The target is a hydrogenase maturation protease from the Terrabacteria group, possibly a single domain of it. The site is a mostly helical surface where hydrophobic side chains lie among charged ones, and the binder is a 65-residue minibinder that meets it with its second and third helices.

Target sequence: MKGAEERGQAGEQHEVAAPPLPRTLIAGVGYRNLRDLSAGNAVVDALLELAWPPGVEVEDLSYGPMDAIFRLREASFERLFVVGAVARPGRFPGEVYRRRWRYEPEPPEVVQGRVAEAVTGVISLDNLLVICAHFEALPPEVVVIEIEPEDDGWGEGFSPRVERAVERIAARFIAECGVRSAE

Starting binder: MINFDDYDAVEKLLEELAEKFRDDPPVSNFFYKMLMHFRRARKSNDEEKIEIIVEFLELLLPVIQ

This is the structural model for those sequences.
Amino acid sequence: MKGAEERGQAGEQHEVAAPPLPRTLIAGVGYRNLRDLSAGNAVVDALLELAWPPGVEVEDLSYGPMDAIFRLREASFERLFVVGAVARPGRFPGEVYRRRWRYEPEPPEVVQGRVAEAVTGVISLDNLLVICAHFEALPPEVVVIEIEPEDDGWGEGFSPRVERAVERIAARFIAECGVRSAE
Amino acid sequence: MINFDDYDAVEKLLEELAEKFRDDPPVSNFFYKMLMHFRRARKSNDEEKIEIIVEFLELLLPVIQ
């Protein structure tokens, strides 16, 4: 294909085409033994079966907040997606809510409570994000993707609505960040 | 009280916390992981990590006693 020297003028613009995707982490958070509450883990598990372009990583961050802090501070991600099942008032099971997450600093005693919950080795999506933000570990863009759970009993498997939500979210990540079909 | 600028004392405290909670494996394991991070940060002279671990511990101590 002809380069910038061929047109010299306008060709420079086409040569600098669309910028590459921001350096991105797609993270899942959840509770693997609690059915619909494992939805974030399931999204990540499905995505880990795929090859991603350079600059896109997929990881289960359910392993604890201090390890997550160090992981995120050592990386230079520009964008973090966090996917998990989260029950919120007024939502219907299987509903998916996507929003830009913004840190609102909390009083020290509230942060202390969130840290204490994390010590149990089981941490909510909200606690993970607040703790990581408090320690200045989050990238400039953080997007949460919340799935309203229906069934949270012990065991494997998802309610049909949550299963469909997991599939749709995974498909959206593939389309938005994903593997190029053209070689 | 503990001097958080005394890193040998911090390591000893983390060892004691892991042992104190030996009957609660998730909690005990959390303190062992914190100790391992702290030792590695000391070995590599990573002052930023040390400060983060110390702040995390300072936030946690009042609410786990």

All structures and outcomes here are computed, so the verdicts reflect predicted interface quality rather than measured affinity. Each trial mutates the template, meaning the best design so far. Mutated residues always belong to the binder, and the partners they touch belong to the target.

## Trial 1: Across both helices

Problem: What happens on changing phenylalanine 30 to methionine, lysine 49 to tyrosine, glutamate 55 to arginine and leucine 60 to lysine? Phe30 and Leu60 both touch the target's Val119, Lys49 forms a salt bridge with Glu74, and Glu55 hydrogen-bonds to His134.

Solution: Predicted binding is greatly reduced, and no reliable pose emerges. Lysine may be poorly suited to Leu60's hydrophobic surroundings, though any of the mutations could contribute.

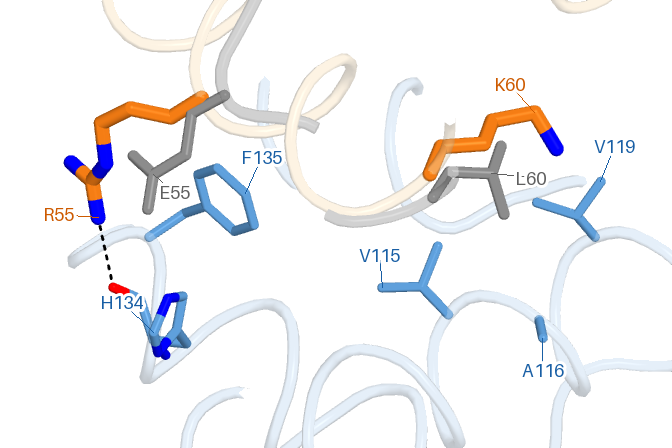
Leucine 60 to lysine and glutamate 55 to arginine near the target's Val115, Val119 and His134, with old side chains gray, new ones orange and target residues blue. Throughout, dashed lines are the polar contacts of just the one model drawn; some don't hold up in repeat predictions, and the text doesn't count them.

## Trial 2: Positions 27 and 52

Problem: How does the binder fare with valine 27 to methionine and isoleucine 52 to glutamine? Val27 rests on the target's Val119, and Ile52 on Phe70, Arg73 and Phe135.

Solution: The pair is predicted to destabilize the complex severely. Met27 only grazes Thr120, and Gln52 keeps just Arg73. A polar amide is probably a poor partner for the target's aromatic rings.

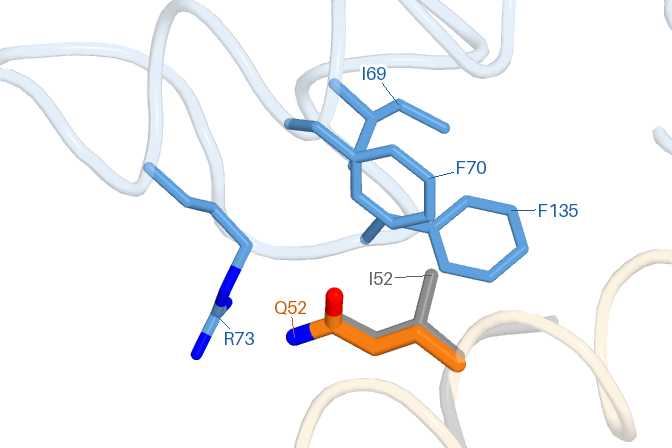
Isoleucine 52 to glutamine beside the target's Phe70, Arg73 and Phe135.

## Trial 3: Helix 2 and position 56

Problem: What follows from proline 26 to aspartate, valine 27 to threonine, phenylalanine 30 to tyrosine and phenylalanine 56 to histidine? The first three lie by the target's Val119, while Phe56 sits among Pro65, Met66, Ile69, Val115 and Phe135.

Solution: This variant is inferior by the score. Asp26 reaches Gly121 and Tyr30 hydrogen-bonds to the Met66 backbone, but His56 loses Pro65 and Ile69. The smaller, more polar ring may fill this pocket less well.

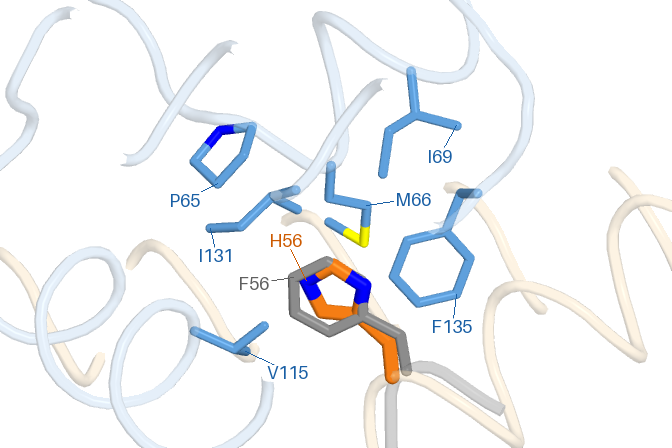
Phenylalanine 56 to histidine among the target's Pro65, Met66, Ile69 and Phe135.

## Trial 4: From the N-terminus to helix 3

Problem: What about methionine 1 to histidine, valine 27 to alanine, glutamate 48 to aspartate and lysine 49 to arginine? Met1 has no stable partner, Val27 touches the target's Val119, and Glu48 and Lys49 pair with Arg73 and Glu74 respectively.

Solution: The set is expected to enhance affinity and becomes the template. Ala27 makes a backbone-to-backbone hydrogen bond with Val119, while the binder's Phe30 gains Ala118 and its Phe31 gains Val119. Arg49 keeps Phe70 and Glu74; His1 and Asp48 make no lasting contact. Alanine may let helix 2 settle closer, but its contribution is not isolated.

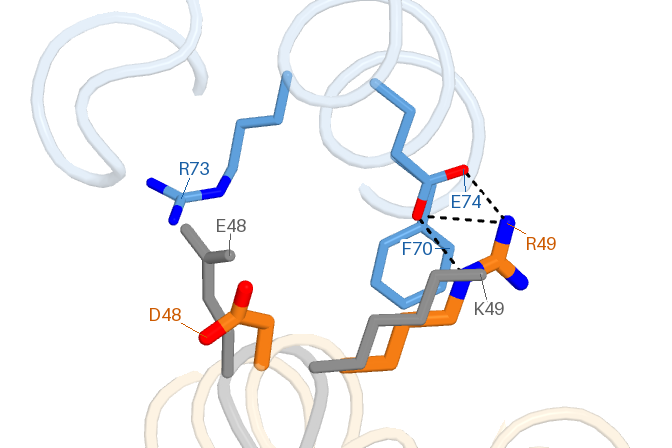
Lysine 49 to arginine and glutamate 48 to aspartate opposite the target's Phe70, Arg73 and Glu74.

## Trial 5: Along helix 3

Problem: What is the effect of isoleucine 53 to lysine and proline 62 to phenylalanine? Ile53 lies against the target's Phe70, and Pro62 just brushes Gln112.

Solution: The mutations are expected to reduce affinity sharply, and the binder cannot be placed with confidence. Burying a charge beside Phe70 could be costly, as could replacing the proline.

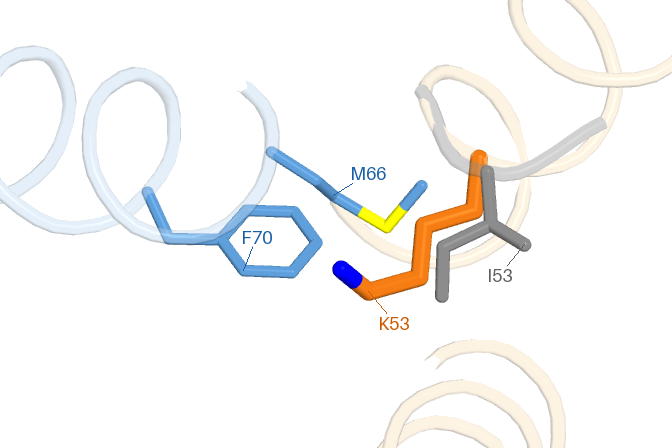
Isoleucine 53 to lysine, overlaid on the template's pose, near the target's Met66 and Phe70.

## Trial 6: Positions 30, 33, 49 and 64

Problem: What comes of phenylalanine 30 to valine, lysine 33 to histidine, arginine 49 to tyrosine and isoleucine 64 to tyrosine? Phe30 covers the target's Ala118 and Val119, Lys33 pairs with Asp67, Arg49 pairs with Glu74, and Ile64 skims Val119.

Solution: By the score, the result is far inferior. Val30 loses Ala118, and Tyr64 remains marginal. His33 and Tyr49 still reach Asp67 and Glu74, but without salt bridges. Thinner packing and lost charge pairing may both matter.

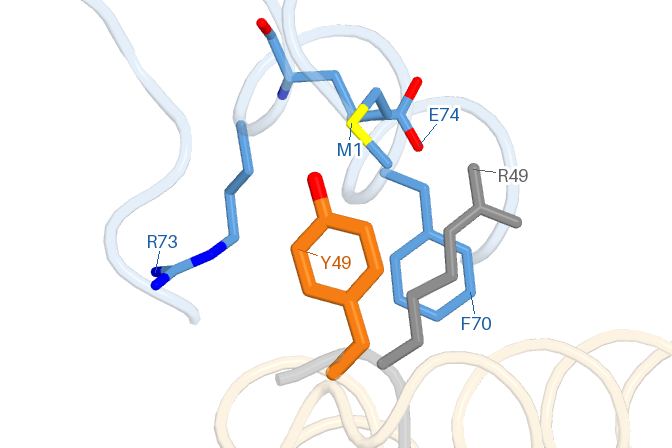
Arginine 49 to tyrosine by the target's Phe70, Arg73 and Glu74.

## Trial 7: Positions 31, 49, 55 and 59

Problem: Where do phenylalanine 31 to tyrosine, arginine 49 to proline, glutamate 55 to arginine and leucine 59 to glutamine lead? Phe31 touches the target's Val119, Arg49 Glu74, and Glu55 His134, while Leu59 lies on Gln112, Val115 and Phe135.

Solution: They are predicted to destabilize the complex greatly, leaving no trustworthy pose. Proline could disturb helix 3 as well as removing a salt bridge, and glutamine brings polarity to a largely hydrophobic spot.

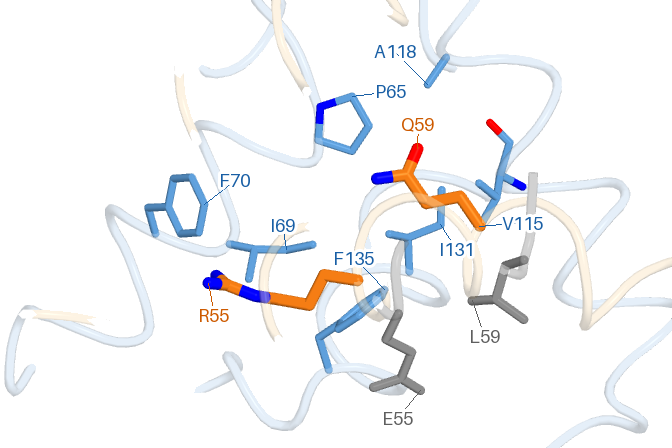
Leucine 59 to glutamine and glutamate 55 to arginine, overlaid on the template's pose, near the target's Val115 and Phe135.

## Trial 8: The face of helix 3

Problem: How do arginine 49 to tyrosine, phenylalanine 56 to leucine, glutamate 58 to alanine and leucine 59 to phenylalanine work together? Arg49 pairs with the target's Glu74, Phe56 fills the central pocket, Glu58 grazes Gln112, and Leu59 touches Val115.

Solution: Predicted binding is much reduced. Tyr49 offers Glu74 a hydrogen bond in place of the salt bridge, Leu56 misses Pro65 and Ile69, and Ala58 makes no stable contact. Phe59 gains Val111 and His134 but leaves Val115. Moving the ring from 56 to 59 may leave the pocket underfilled.

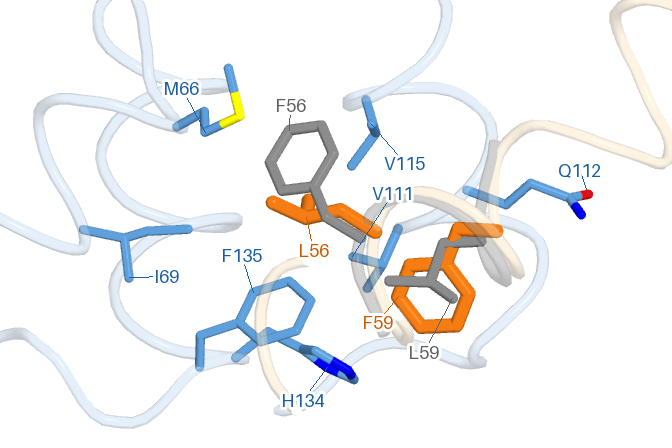
Phenylalanine 56 to leucine and leucine 59 to phenylalanine near the target's Ile69, Val115 and Phe135.

## Trial 9: Around the central pocket

Problem: What changes with histidine 37 to phenylalanine, glutamate 55 to asparagine, phenylalanine 56 to tyrosine and leucine 60 to isoleucine? His37 and Glu55 hydrogen-bond to the target's Asp67 and His134 respectively, Phe56 occupies the pocket, and Leu60 touches Val115 and Val119.

Solution: Predicted binding is essentially unchanged, so the template stays. Both hydrogen bonds go, but Phe37 lies on Met66, Asp67 and Phe70, and Ile60 on Val115 and Ala116. Tyr56 keeps the pocket contacts and hydrogen-bonds to the Val115 backbone. Gains and losses may cancel.

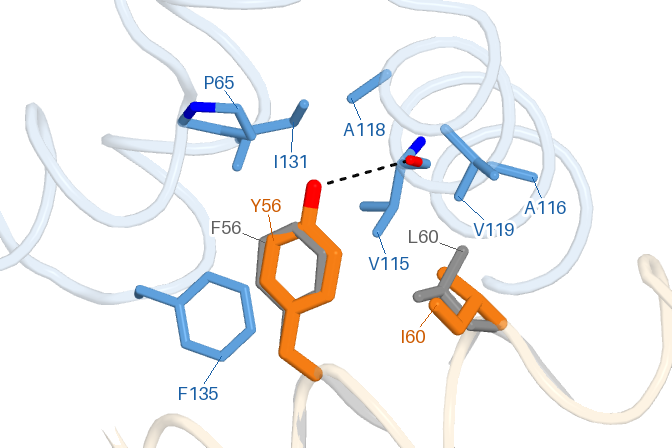
Phenylalanine 56 to tyrosine and leucine 60 to isoleucine by the target's Pro65, Val115 and Ala116.

## Trial 10: Positions 33 and 59

Problem: What do lysine 33 to serine and leucine 59 to phenylalanine do? Lys33 pairs with the target's Asp67, and Leu59 touches Gln112, Val115 and Phe135.

Solution: Together they are expected to reduce affinity substantially. Ser33 hardly reaches Asp67, and Phe59 again trades Val115 for Val111 and His134. The ring may be the wrong shape here, although the lost salt bridge clouds that reading.

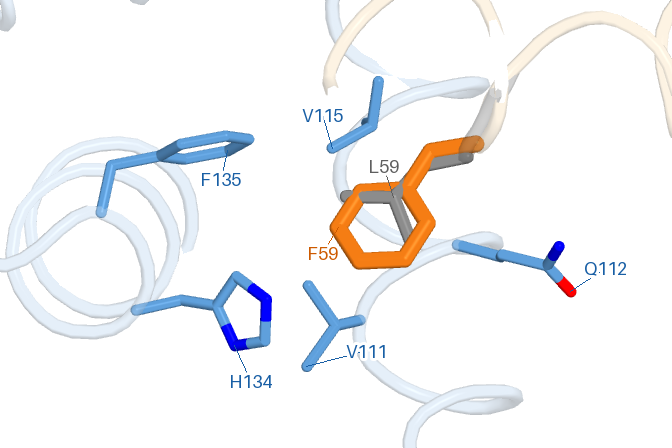
Leucine 59 to phenylalanine among the target's Val111, Val115, His134 and Phe135.

## Trial 11: Positions 52 and 63

Problem: How does the interface respond to isoleucine 52 to valine and valine 63 to arginine? Ile52 contacts the target's Ile69, Phe70, Arg73 and Phe135, and Val63 touches Gln112.

Solution: Predicted binding is improved, and both mutations join the template. Val52 keeps the same partners with less bulk. Arg63 lies along Gln112 and Ala116 and hydrogen-bonds to the Glu109 backbone. That reach plausibly anchors the end of helix 3, though the two changes are not separated.

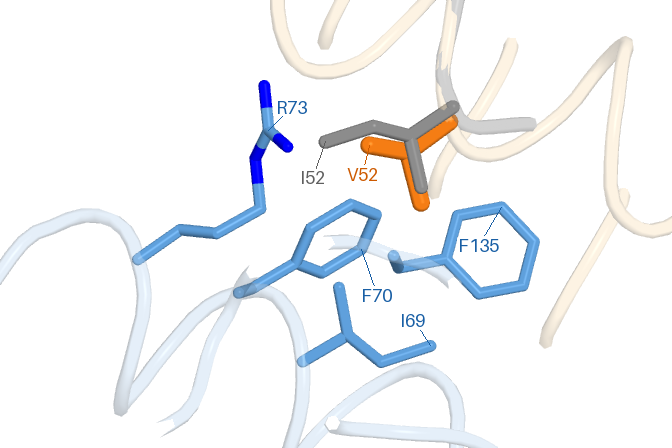
Isoleucine 52 to valine against the target's Ile69, Phe70, Arg73 and Phe135.

## Trial 12: Charge and size

Problem: What results from lysine 33 to glutamate, arginine 49 to methionine, valine 52 to glutamate and leucine 60 to phenylalanine? Lys33 and Arg49 pair with the target's Asp67 and Glu74 respectively, Val52 touches Phe70 and Phe135, and Leu60 covers Val115, Ala116 and Val119.

Solution: The variant is markedly inferior by the score and has no dependable pose. Glu33 would probably repel Asp67, and Glu52 would put a charge against aromatic rings.

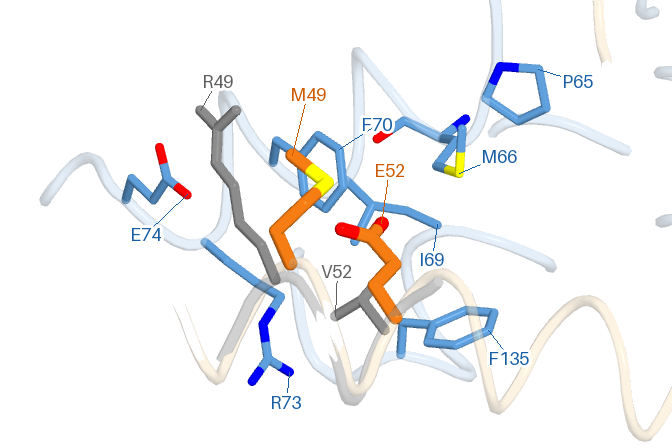
Valine 52 to glutamate and arginine 49 to methionine, overlaid on the template's pose, near the target's Phe70, Glu74 and Phe135.

## Trial 13: Aromatic side chains

Problem: What happens with methionine 34 to tyrosine, histidine 37 to tryptophan, arginine 49 to histidine and leucine 59 to tyrosine? Met34 and His37 touch the target's Met66, Arg49 pairs with Glu74, and Leu59 rests on Val115.

Solution: These rings are predicted to destabilize the complex strongly, and its geometry is uncertain. Crowding is a plausible cause, along with the probable loss of Arg49's charge pairing.

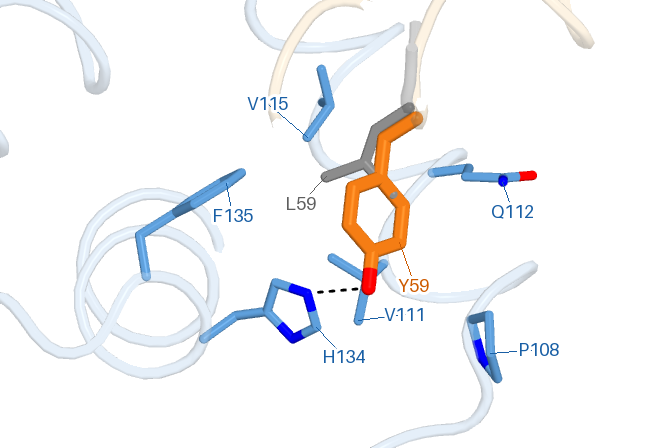
Leucine 59 to tyrosine near the target's Gln112, Val115 and Phe135.

## Trial 14: Positions 33 and 53

Problem: What is the outcome of lysine 33 to histidine and isoleucine 53 to valine? Lys33 engages the target's Asp67 and Tyr63 backbone, and Ile53 touches Phe70.

Solution: The design is about level by the score, and the template is kept. His33 has no steady partner, and Val53 only brushes Met66 and Phe70. The Asp67 salt bridge thus appears dispensable here, which points suspicion in trial 10 toward Phe59.

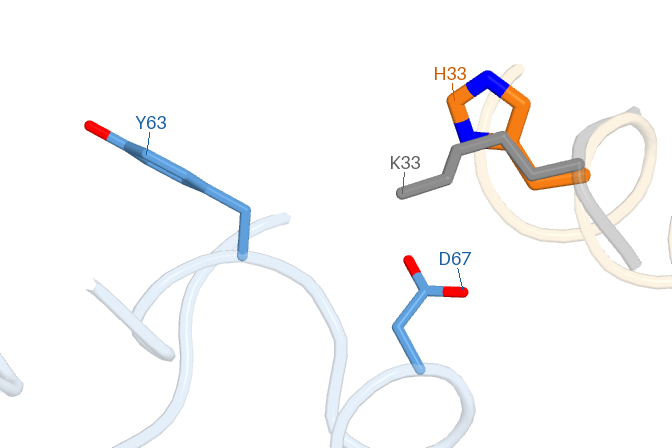
Lysine 33 to histidine beside the target's Tyr63 and Asp67.

## Trial 15: Hydrophobic exchanges

Problem: How do phenylalanine 30 to isoleucine and leucine 59 to methionine compare? Phe30 covers the target's Ala118 and Val119, and Leu59 touches Gln112, Val115 and Phe135.

Solution: Predicted binding is sharply reduced. Yet both positions keep their partners, and Met59 adds Val111 and His134. The binder's Pro62 loses Gln112, but the contacts do not explain so large a drop.

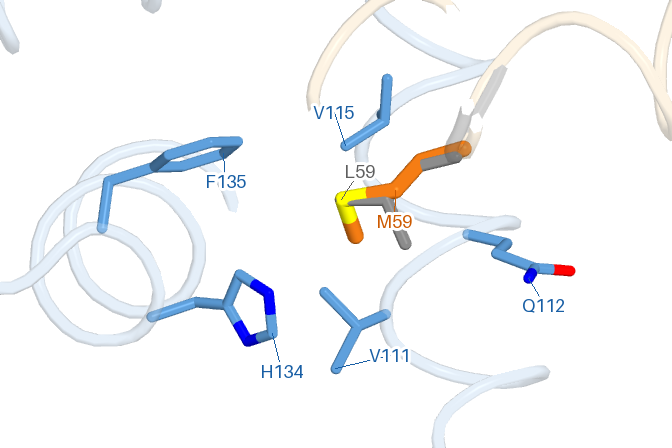
Leucine 59 to methionine among the target's Val111, Gln112, Val115 and Phe135.

## Trial 16: Positions 37, 52, 60 and 63

Problem: What about histidine 37 to tryptophan, valine 52 to isoleucine, leucine 60 to tryptophan and arginine 63 to serine? His37 hydrogen-bonds to the target's Asp67 and Arg63 to the Glu109 backbone, while Val52 touches Phe70 and Leu60 Val115.

Solution: The combination is expected to reduce affinity greatly. Ile52 and Trp60 retain their partners, but Trp37 keeps only Phe70 and Ser63 loses Glu109. The binder's Ala27 also loses its hydrogen bond, and its Phe56 leaves Ile69. The bulky tryptophans may shift the fit.

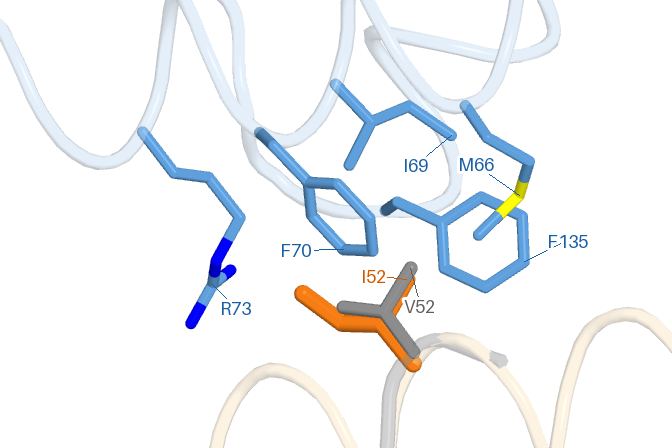
Valine 52 to isoleucine by the target's Ile69, Phe70 and Phe135.

## Trial 17: Uncharged side chains on helix 3

Problem: What follows from arginine 49 to leucine, glutamate 55 to glutamine, phenylalanine 56 to methionine and arginine 63 to glutamine? These positions contact the target's Glu74, His134, central pocket and Glu109 backbone respectively.

Solution: This design is far inferior by the score. Leu49 loses the salt bridge, Gln55 loses His134, and Gln63 hydrogen-bonds to Gln112 instead of Glu109. Met56 misses Pro65 and Ile69, as histidine and leucine do, again suggesting an underfilled pocket.

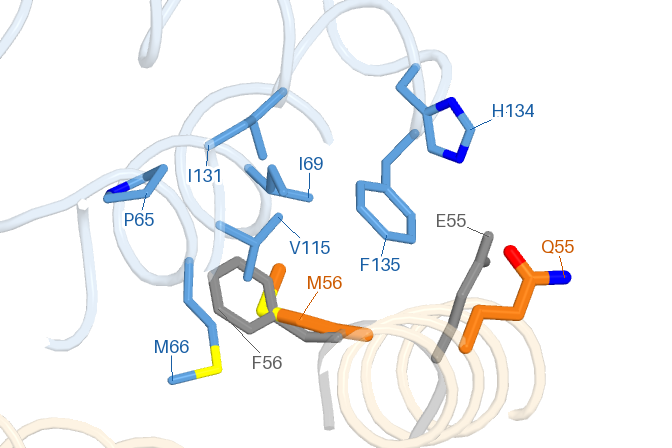
Phenylalanine 56 to methionine and glutamate 55 to glutamine near the target's Pro65, Ile69, His134 and Phe135.

## Trial 18: Positions 30 and 55

Problem: What do phenylalanine 30 to glutamine and glutamate 55 to serine bring? Phe30 covers the target's Ala118 and Val119, and Glu55 contacts His134 and Phe135.

Solution: Predicted binding holds roughly steady, and neither mutation is adopted. Gln30 keeps Val119 and hydrogen-bonds to the target's Tyr63 backbone, perhaps offsetting lost packing. Ser55 keeps only Phe135, so the His134 bond seems optional.

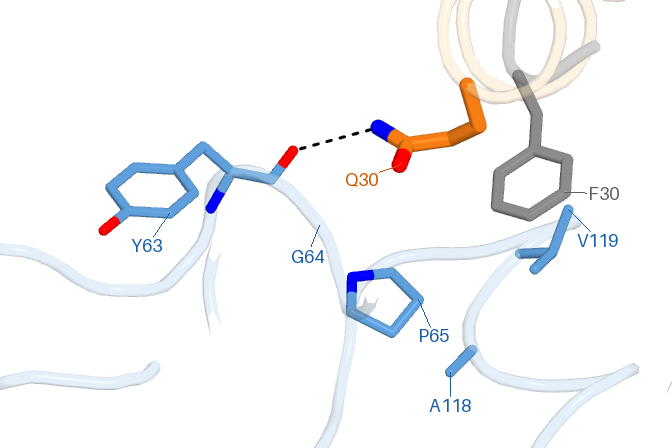
Phenylalanine 30 to glutamine near the target's Tyr63, Ala118 and Val119.

## What the target wants

The best design comes from trial 11. It carries His1, Ala27, Asp48, Arg49, Val52 and Arg63, has a confidently modelled interface, and is far superior to the start by the score.

Final binder: HINFDDYDAVEKLLEELAEKFRDDPPASNFFYKMLMHFRRARKSNDEDRIEVIVEFLELLLPRIQ

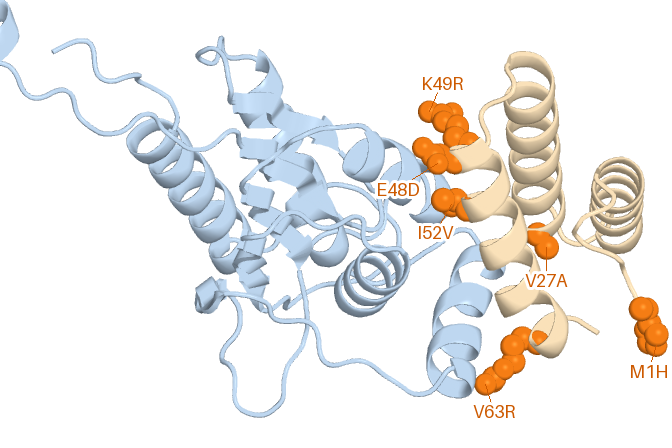
The whole final complex, with the target pale blue, the binder pale orange and side chains that differ from the start as orange spheres.

The predictions favor a hydrophobic core on the binder's third helix. That means phenylalanine or tyrosine at 56, reaching the target's Pro65 and Ile69, with leucine at 59 and modest aliphatic side chains at 52, 53 and 60. Every variant that replaces Leu59 fares far worse, though always alongside other mutations.

Around that core, they favor a positive residue at binder position 49 for the target's Glu74, arginine at 63 for the Glu109 backbone, and alanine at 27 beside Val119. Binder positions 30, 33 and 55 look more flexible, accepting glutamine, histidine and serine respectively in the combinations tried.

The predictions argue against charges in the hydrophobic core, tryptophan at 37 or 60, and charge reversal at 33 or 55, although each appears only in combination. Extra contacts alone do not ensure better predicted binding: this target seems to reward side chains that fit its surface closely.